A nanobody against the TIGR04540 family protein from Clostridium, round by round

F17 is the residue to notice at this site: a large aromatic side chain on a helix of the target, exposed enough for a binder to cover. Around it lie A14, I18 and N21 on helices and I27 in a loop, with K35 and I39 on a further helix and the target's first residues, M1 to N7, along one edge. The target is a TIGR04540 family protein from Clostridium, and the binder is a nanobody (VHH). Structures and binding outcomes alike are computed here; nothing has been measured. Numbering runs sequentially along each chain, so it may differ from standard antibody schemes.

Target sequence: MNTYYKNQNDLGIALNFIIDNYWNNNITEKEMIEKINLIIQNNKEKILTKEGYLTVMVHKCGKKRLELISKILKEVT

Starting nanobody: QVQLVETGGGLVQPGGSLRLSCTASGFTFSDKWMTWYRQAPGKQRELVAVISTDGSSTNYTDSVRGRFTISRDNTKNMVYLQMNSLKPEDTAVYYCNVFLGESWGQGTQVTVSS

Co-folded model of the target and the binder:
């Protein structure tokens, strides 16, 4: 499973592509959640700190996409 | 038994163009998002482009946006990368893959040099 990304630019491209395809009805919510979870679990330290999202991720993904990601991460409980 | 075969690389002058091809087998190609990656000597592999199942959605890393175009032909199980306005920094081995896939082909070498 190639879900490990070496840099935040690649992470941003991948996360944005997943979410944008969900918003455009090209994938289901289930497919989006599965893909987002795989990427986040393998790359947490590049995306998040104790204080929130890293600044580069805010610039790459934007507020709306990160809000959706946050909701997905809470619902995995 | 995913198999990916990249072709179309070569030596080209700055400002030139190349078209890469990827033949895919061992999975239902039309159900998968496809990606191109590249790896320059001594560097980590980086994502270049991604395309949705029917080709209606694409994205690119910033350094190639406007110069590279990803496309696919689901009747031939092929994905392509049209590379225009090539620069020395585009020199790398280029790989295709399924989005989030773990199987890799041999790649195809692109060298941009005067």

In the starting model, the binder's W33 (CDR1) and V50, S57 and N59 (CDR2) all pack against target F17. In CDR3, F99 covers target A14 and I18, while L100 reaches target T3, Y5, K35 and I39. The framework helps at the edge: L47 packs on target D10 and I13, T61 hydrogen-bonds to N9, and D62 pairs with K60. The binder's E46 sits near target D10, a like charge. This design is the first template.

Round 1. The mutation is F99I, in CDR3, where F99 packs on target A14 and I18. Tried F99I; binding to the target drops sharply, per model. The complex no longer settles into a placement that can be trusted, so new contacts can't be read. Isoleucine is apolar too, so the likely loss is the broad aromatic face. The template stays.

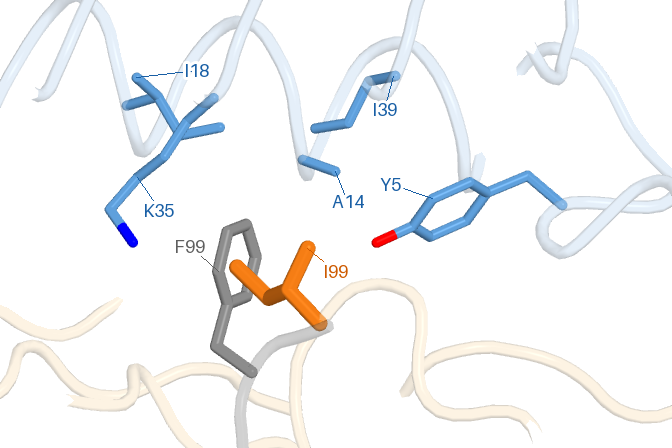
Close-up of F99I with target residues Y5, A14, I18, K35 and I39; the old side chain is gray, the new one orange and the target blue. Throughout, dashed lines are the polar contacts of just the one model drawn; the text counts only contacts that most of the models share.

Round 2. The mutation is L100V, next door in CDR3. L100 packs on target T3, Y5, K35 and I39. The L100V variant is predicted to be a much weaker binder than the template, which is kept. The model gives no reliable pose for it. Valine is apolar but shorter, so it probably fills this spot less well.

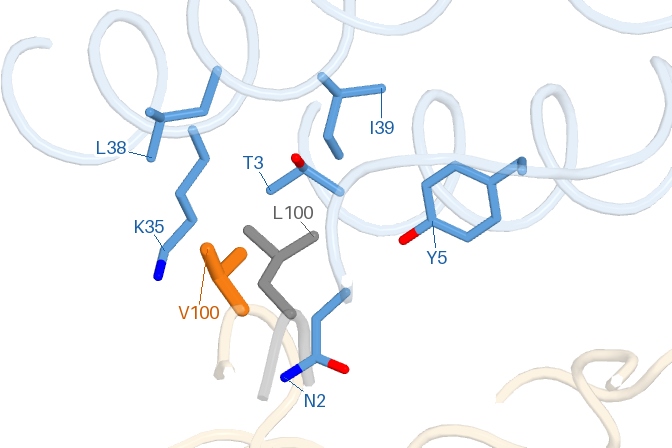
Close-up of L100V with target residues N2, T3, Y5, K35, L38 and I39.

Round 3. Two mutations come together, W33I+S57M. W33 (CDR1) packs on target F17, I18, N21, I27 and K35; S57 (CDR2) packs on F17 and hydrogen-bonds to N21. W33I+S57M strongly disfavors binding in the prediction, and the template is unchanged. The pose is too uncertain to show contacts. The pair gives up a large aromatic ring and a hydroxyl, and either loss could matter; this round can't separate them.

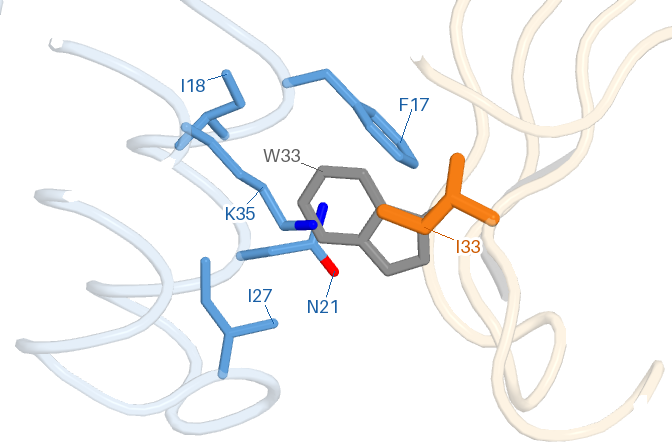
Close-up of W33I, laid onto the earlier design's pose, with target residues F17, I18, N21, I27 and K35.

Round 4. The mutations are N97F+F99Y, both in CDR3. N97 only grazes target N2, while F99 packs on A14 and I18. Tried N97F+F99Y; binding drops by a wide margin, per model, and the template stays. No dependable interface emerges. Tyrosine keeps the ring but adds a polar hydroxyl near apolar target residues, a possible cost, though N97F may share the blame.

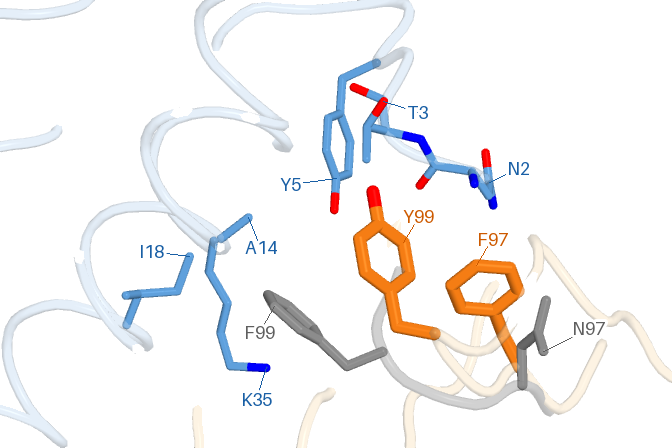
Close-up of F99Y and N97F, laid onto the earlier design's pose, with target residues N2, T3, Y5, A14, I18 and K35.

Round 5. The mutation is L100N, at the CDR3 position that packs on target T3, Y5, K35 and I39. The L100N variant is, by prediction, a far weaker binder than the template, which carries on. Its placement on the target is unresolved. Asparagine swaps an apolar side chain for a polar one, which probably suits the I39 side of this contact poorly.

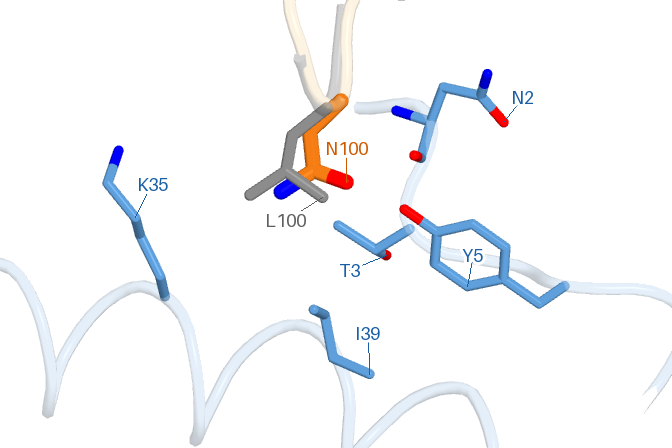
Close-up of L100N, laid onto the earlier design's pose, with target residues N2, T3, Y5, K35 and I39.

Round 6. The mutations are W33F+S52I. W33 (CDR1) packs on target F17, I18, N21, I27 and K35; S52 (CDR2) makes only slight contact with F17 and N21. W33F+S52I is predicted to disfavor binding strongly, so the template holds. The model can't place the pair with confidence. Phenylalanine is smaller than tryptophan and may cover less, but the effect of S52I is not isolated.

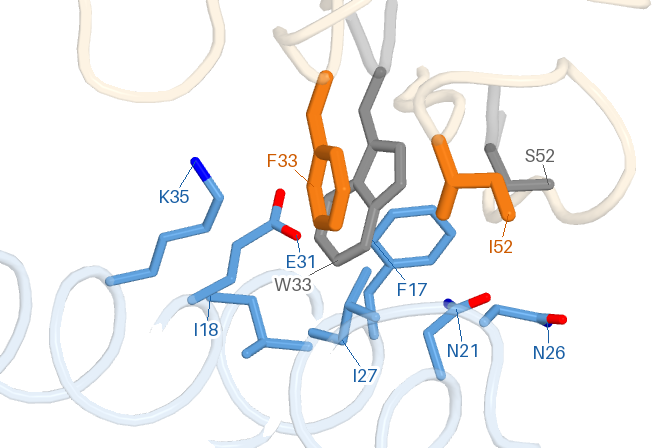
Close-up of W33F and S52I with target residues F17, I18, N21, N26, I27, E31 and K35.

Round 7. The mutations are S57L+L100F. S57 (CDR2) packs on target F17 and hydrogen-bonds to N21; L100 (CDR3) packs on T3, Y5, K35 and I39. Tried S57L+L100F; binding drops, per model, and the template stays. Contacts can't be assigned with any certainty. Leucine can't replace the serine's hydrogen bond, and phenylalanine's rigid ring may fit poorly at 100, but the two effects remain entangled.

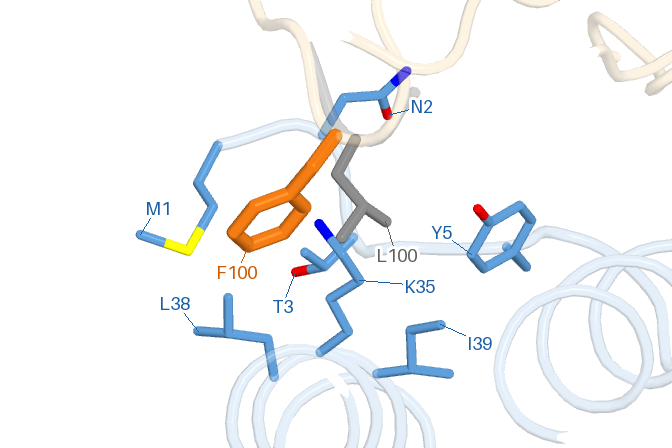
Close-up of L100F, laid onto the earlier design's pose, with target residues M1, N2, T3, Y5, K35, L38 and I39.

Round 8. The mutations are I51R+L100F. I51 (CDR2) lies at the margin of target F17, and L100 has the CDR3 contacts just described. The I51R+L100F variant is a weaker binder than the template in the prediction, and is not carried forward. Again the modelled pose is unreliable. Arginine puts a charge near an aromatic, apolar patch, which may hurt; L100F is present here too, so neither mutation can be singled out.

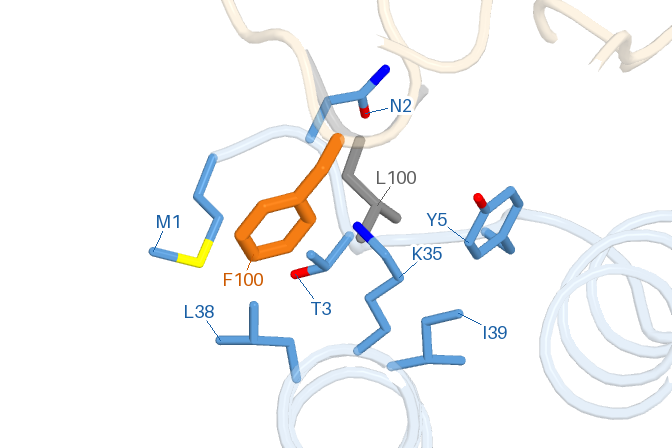
Close-up of L100F, laid onto the earlier design's pose, with target residues M1, N2, T3, Y5, K35, L38 and I39.

Round 9. The mutation is E102Q, in CDR3, where E102 packs on target N2. E102Q disfavors binding to the target, per model, and the template remains. No trustworthy pose is available. The change keeps the size and removes the negative charge, so the charge probably matters, but the template shows no salt bridge here that would explain why.

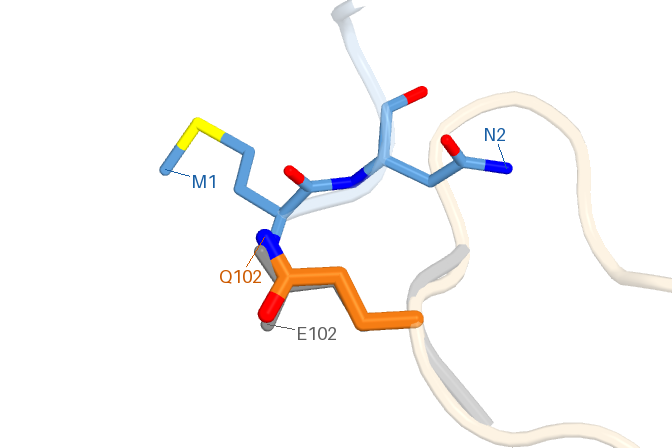
Close-up of E102Q, laid onto the earlier design's pose, with target residues M1 and N2.

Round 10. The mutation is L100M, again at the CDR3 position touching target T3, Y5, K35 and I39. Tried L100M; binding to the target rises, per model, and L100M joins the template. M100 packs on target M1, T3, K35 and I39, and its backbone hydrogen-bonds with that of N2. Contact with Y5 goes, as do W33's packing on K35 and G101's backbone hydrogen bond to N2. Methionine is long, flexible and apolar, which probably helps it reach M1.

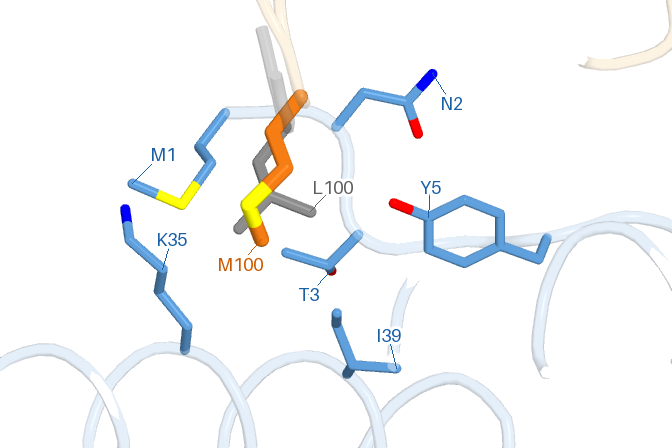
Close-up of L100M with target residues M1, N2, T3, Y5, K35 and I39.

Round 11. The mutations are M100V+G101S, both in CDR3. M100 has the contacts just gained, and G101 touches target N2 only lightly. The M100V+G101S variant is predicted to be a much weaker binder than the template, which is retained. V100 still packs on target M1 and T3 but loses K35, I39 and the backbone bond with N2; S101 adds only faint contact with M1 and N2. W33 regains K35. The shorter valine likely explains part of the loss, though G101S is not ruled out.

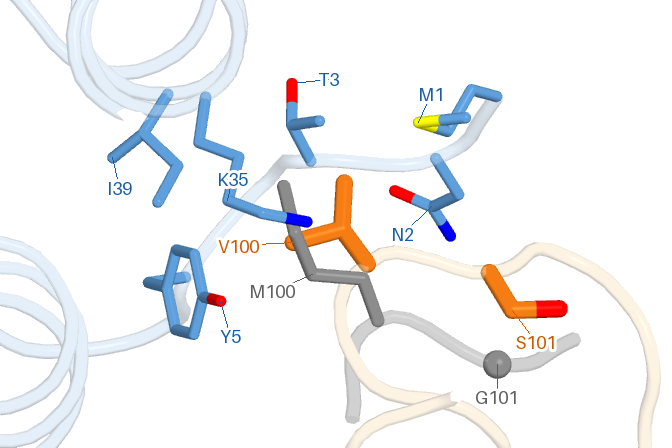
Close-up of M100V and G101S with target residues M1, N2, T3, Y5, K35 and I39.

Round 12. The mutations are S52L+T58A, both in CDR2. S52 has slight contact with target F17 and N21, and T58 with F17. S52L+T58A favors binding to the target, per model, and both mutations enter the template. L52 now packs on target F17, N21 and N26, while A58 touches F17 as lightly as before. W33 regains K35 but loses N21, and S57 no longer packs on F17. A larger apolar side chain beside F17 is a plausible gain, but T58A's share is unknown.

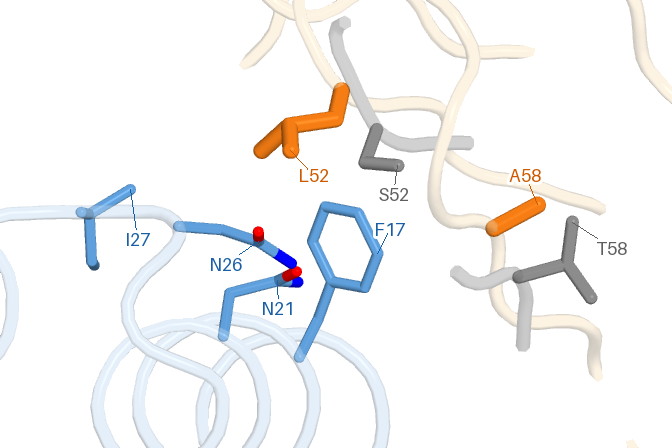
Close-up of S52L and T58A with target residues F17, N21, N26 and I27.

Round 13. The mutation is S57G, in CDR2, where S57 hydrogen-bonds to target N21. Tried S57G; binding drops, per model, and the template stays. G57 only skims target F17 and N21. W33 gains packing on E31, and the N59 side chain hydrogen-bonds to the backbone of I13, yet these don't appear to compensate. Glycine has no side chain to bond with N21, the likely cost.

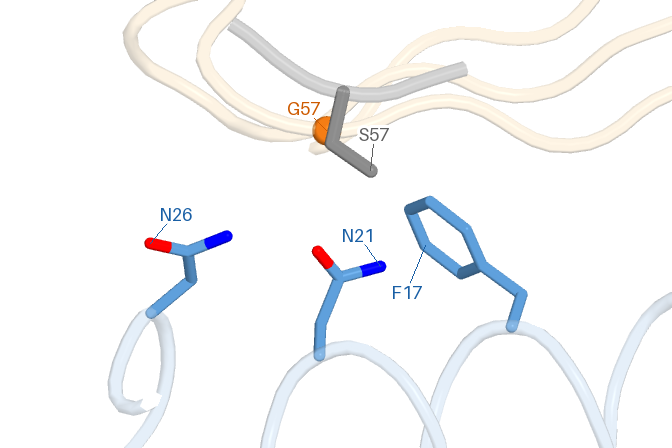
Close-up of S57G with target residues F17, N21 and N26.

Round 14. The mutations are V50K+A58Y, in CDR2. V50 packs on target F17, and A58 brushes it. The V50K+A58Y variant is a far weaker binder than the template in the prediction, and is dropped. The modelled complex is not well defined. Lysine brings a charge to an apolar contact, a likely penalty, while the bulk of Y58 may add its own.

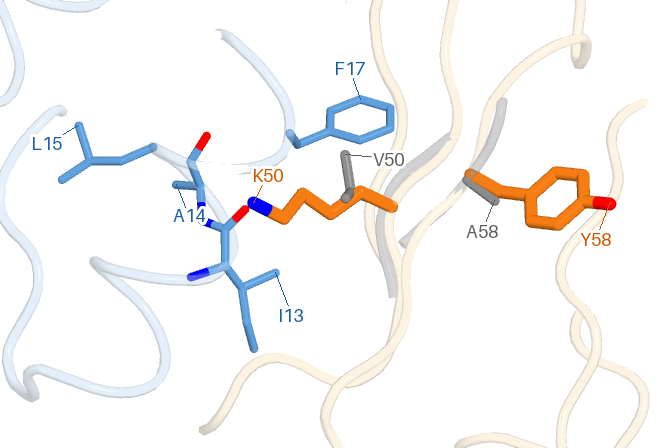
Close-up of V50K and A58Y, laid onto the earlier design's pose, with target residues I13, A14, L15 and F17.

Round 15. The mutations are S57I+G101E. S57 (CDR2) hydrogen-bonds to target N21, and G101 (CDR3) lies lightly against N2. S57I+G101E strongly disfavors binding, per model, leaving the template as it is. The model commits to no clear pose. Isoleucine can't make the serine's hydrogen bond, but G101E adds both bulk and charge, so the cause stays open.

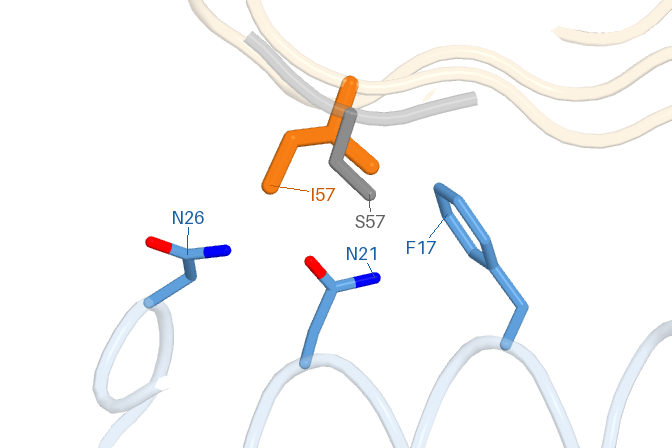
Close-up of S57I with target residues F17, N21 and N26.

Round 16. The mutations are V50I+N59D, in CDR2, where both old residues pack on target F17. Tried V50I+N59D; binding rises, per model, and both mutations are carried forward. I50 and D59 still pack on F17, and S57 packs there again. Isoleucine offers a little more apolar surface to F17, but the contacts show no clear role for the new charge at 59, and the two are not separated.

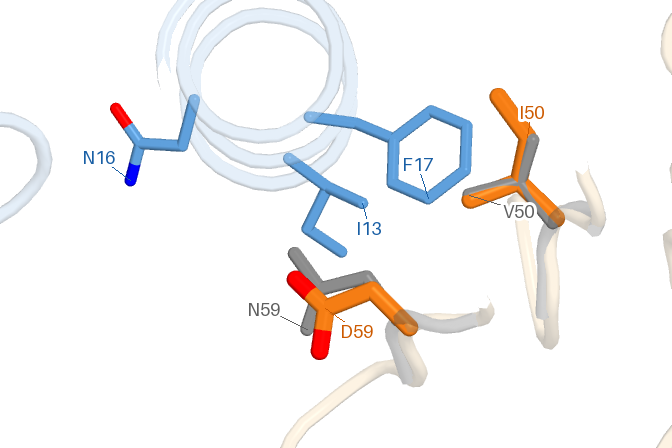
Close-up of N59D and V50I with target residues I13, N16 and F17.

Round 17. The mutation is W33F alone, in CDR1. W33 packs on target F17, I18, I27 and K35. The W33F variant is predicted to be a much weaker binder than the template, which is kept. F33 holds F17, I27 and K35 but loses I18; S57 stops packing on F17, and M100 on K35. The E102 side chain gains a hydrogen bond to the backbone of N2. The smaller ring probably covers too little.

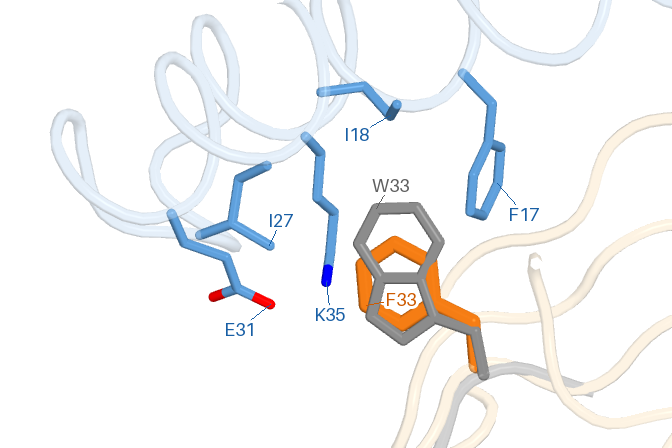
Close-up of W33F with target residues F17, I18, I27, E31 and K35.

Round 18. The mutations are I50V+D59L, at two CDR2 positions that pack on target F17. I50V+D59L strongly disfavors binding in the prediction, and the template stands. No firm placement results. Earlier templates carried V50, so the apolar leucine at 59 is the likelier problem, though this pair doesn't prove it.

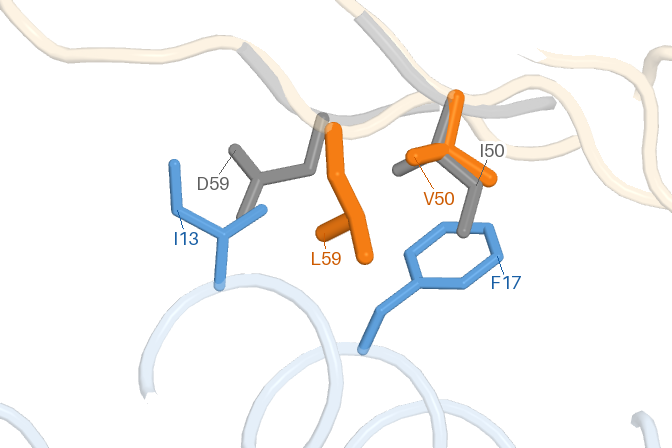
Close-up of D59L and I50V, laid onto the earlier design's pose, with target residues I13 and F17.

Round 19. The mutation is I51L, in CDR2, where I51 makes marginal contact with target F17. Tried I51L; binding holds about steady, per model, and the template is unchanged. L51 touches F17 just as lightly. The two side chains are alike in size and polarity, which fits the result.

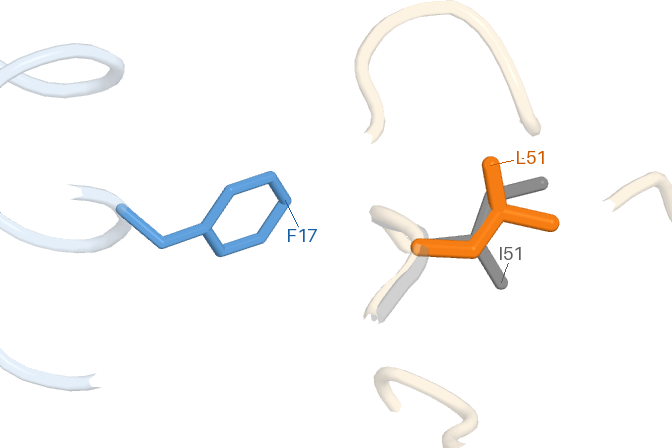
Close-up of I51L with target residue F17.

The best design is therefore the template from round 16: the start plus V50I, S52L, T58A, N59D and L100M. It is predicted to bind far more strongly than the start, with a confidently modelled interface.

Final nanobody: QVQLVETGGGLVQPGGSLRLSCTASGFTFSDKWMTWYRQAPGKQRELVAIILTDGSSADYTDSVRGRFTISRDNTKNMVYLQMNSLKPEDTAVYYCNVFMGESWGQGTQVTVSS

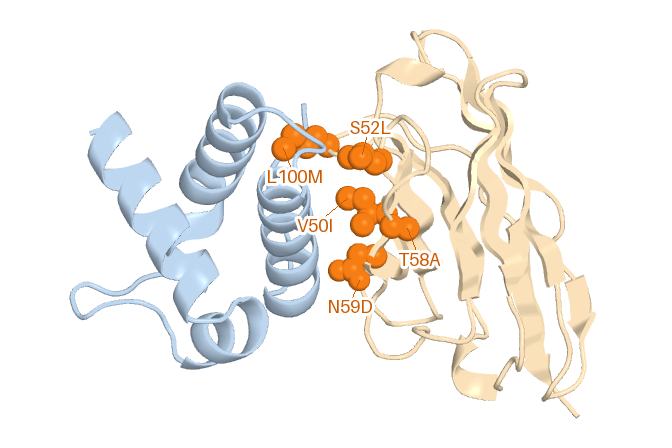
The whole final complex, with the target pale blue, the binder pale orange and the side chains that differ from the start shown as orange spheres.

What this target wants from a binder, as far as the predictions go, is an apolar cover for F17 with a few polar contacts around it. Position 33 favors tryptophan: phenylalanine alone is predicted to cost a lot. Position 99 favors phenylalanine, whose ring lies on A14 and I18; isoleucine fares badly, and tyrosine does too, though only in a pair. Position 100 favors a long, flexible, apolar side chain, methionine over leucine. Valine and asparagine are disfavored, and phenylalanine looks poor in both pairs that carry it.

In CDR2, position 50 suits isoleucine or valine, and a charge there looks risky. Leucine at 52 appears useful, though it was only tried with T58A; isoleucine there came only with W33F, which is harmful by itself. Position 57 favors serine, which bonds to N21: glycine is worse, and the larger apolar residues all lose, if only in pairs. Aspartate at 59 is in the best design for reasons the contacts leave unclear, and leucine there is suspect. Position 51 accepts isoleucine or leucine. At 102, the predictions favor keeping glutamate, which in the final model hydrogen-bonds to the backbone of M1. The framework contacts from L47 to D10 and I13, and from T61 to N9, persist throughout the best design and are worth leaving alone, although no round tests them.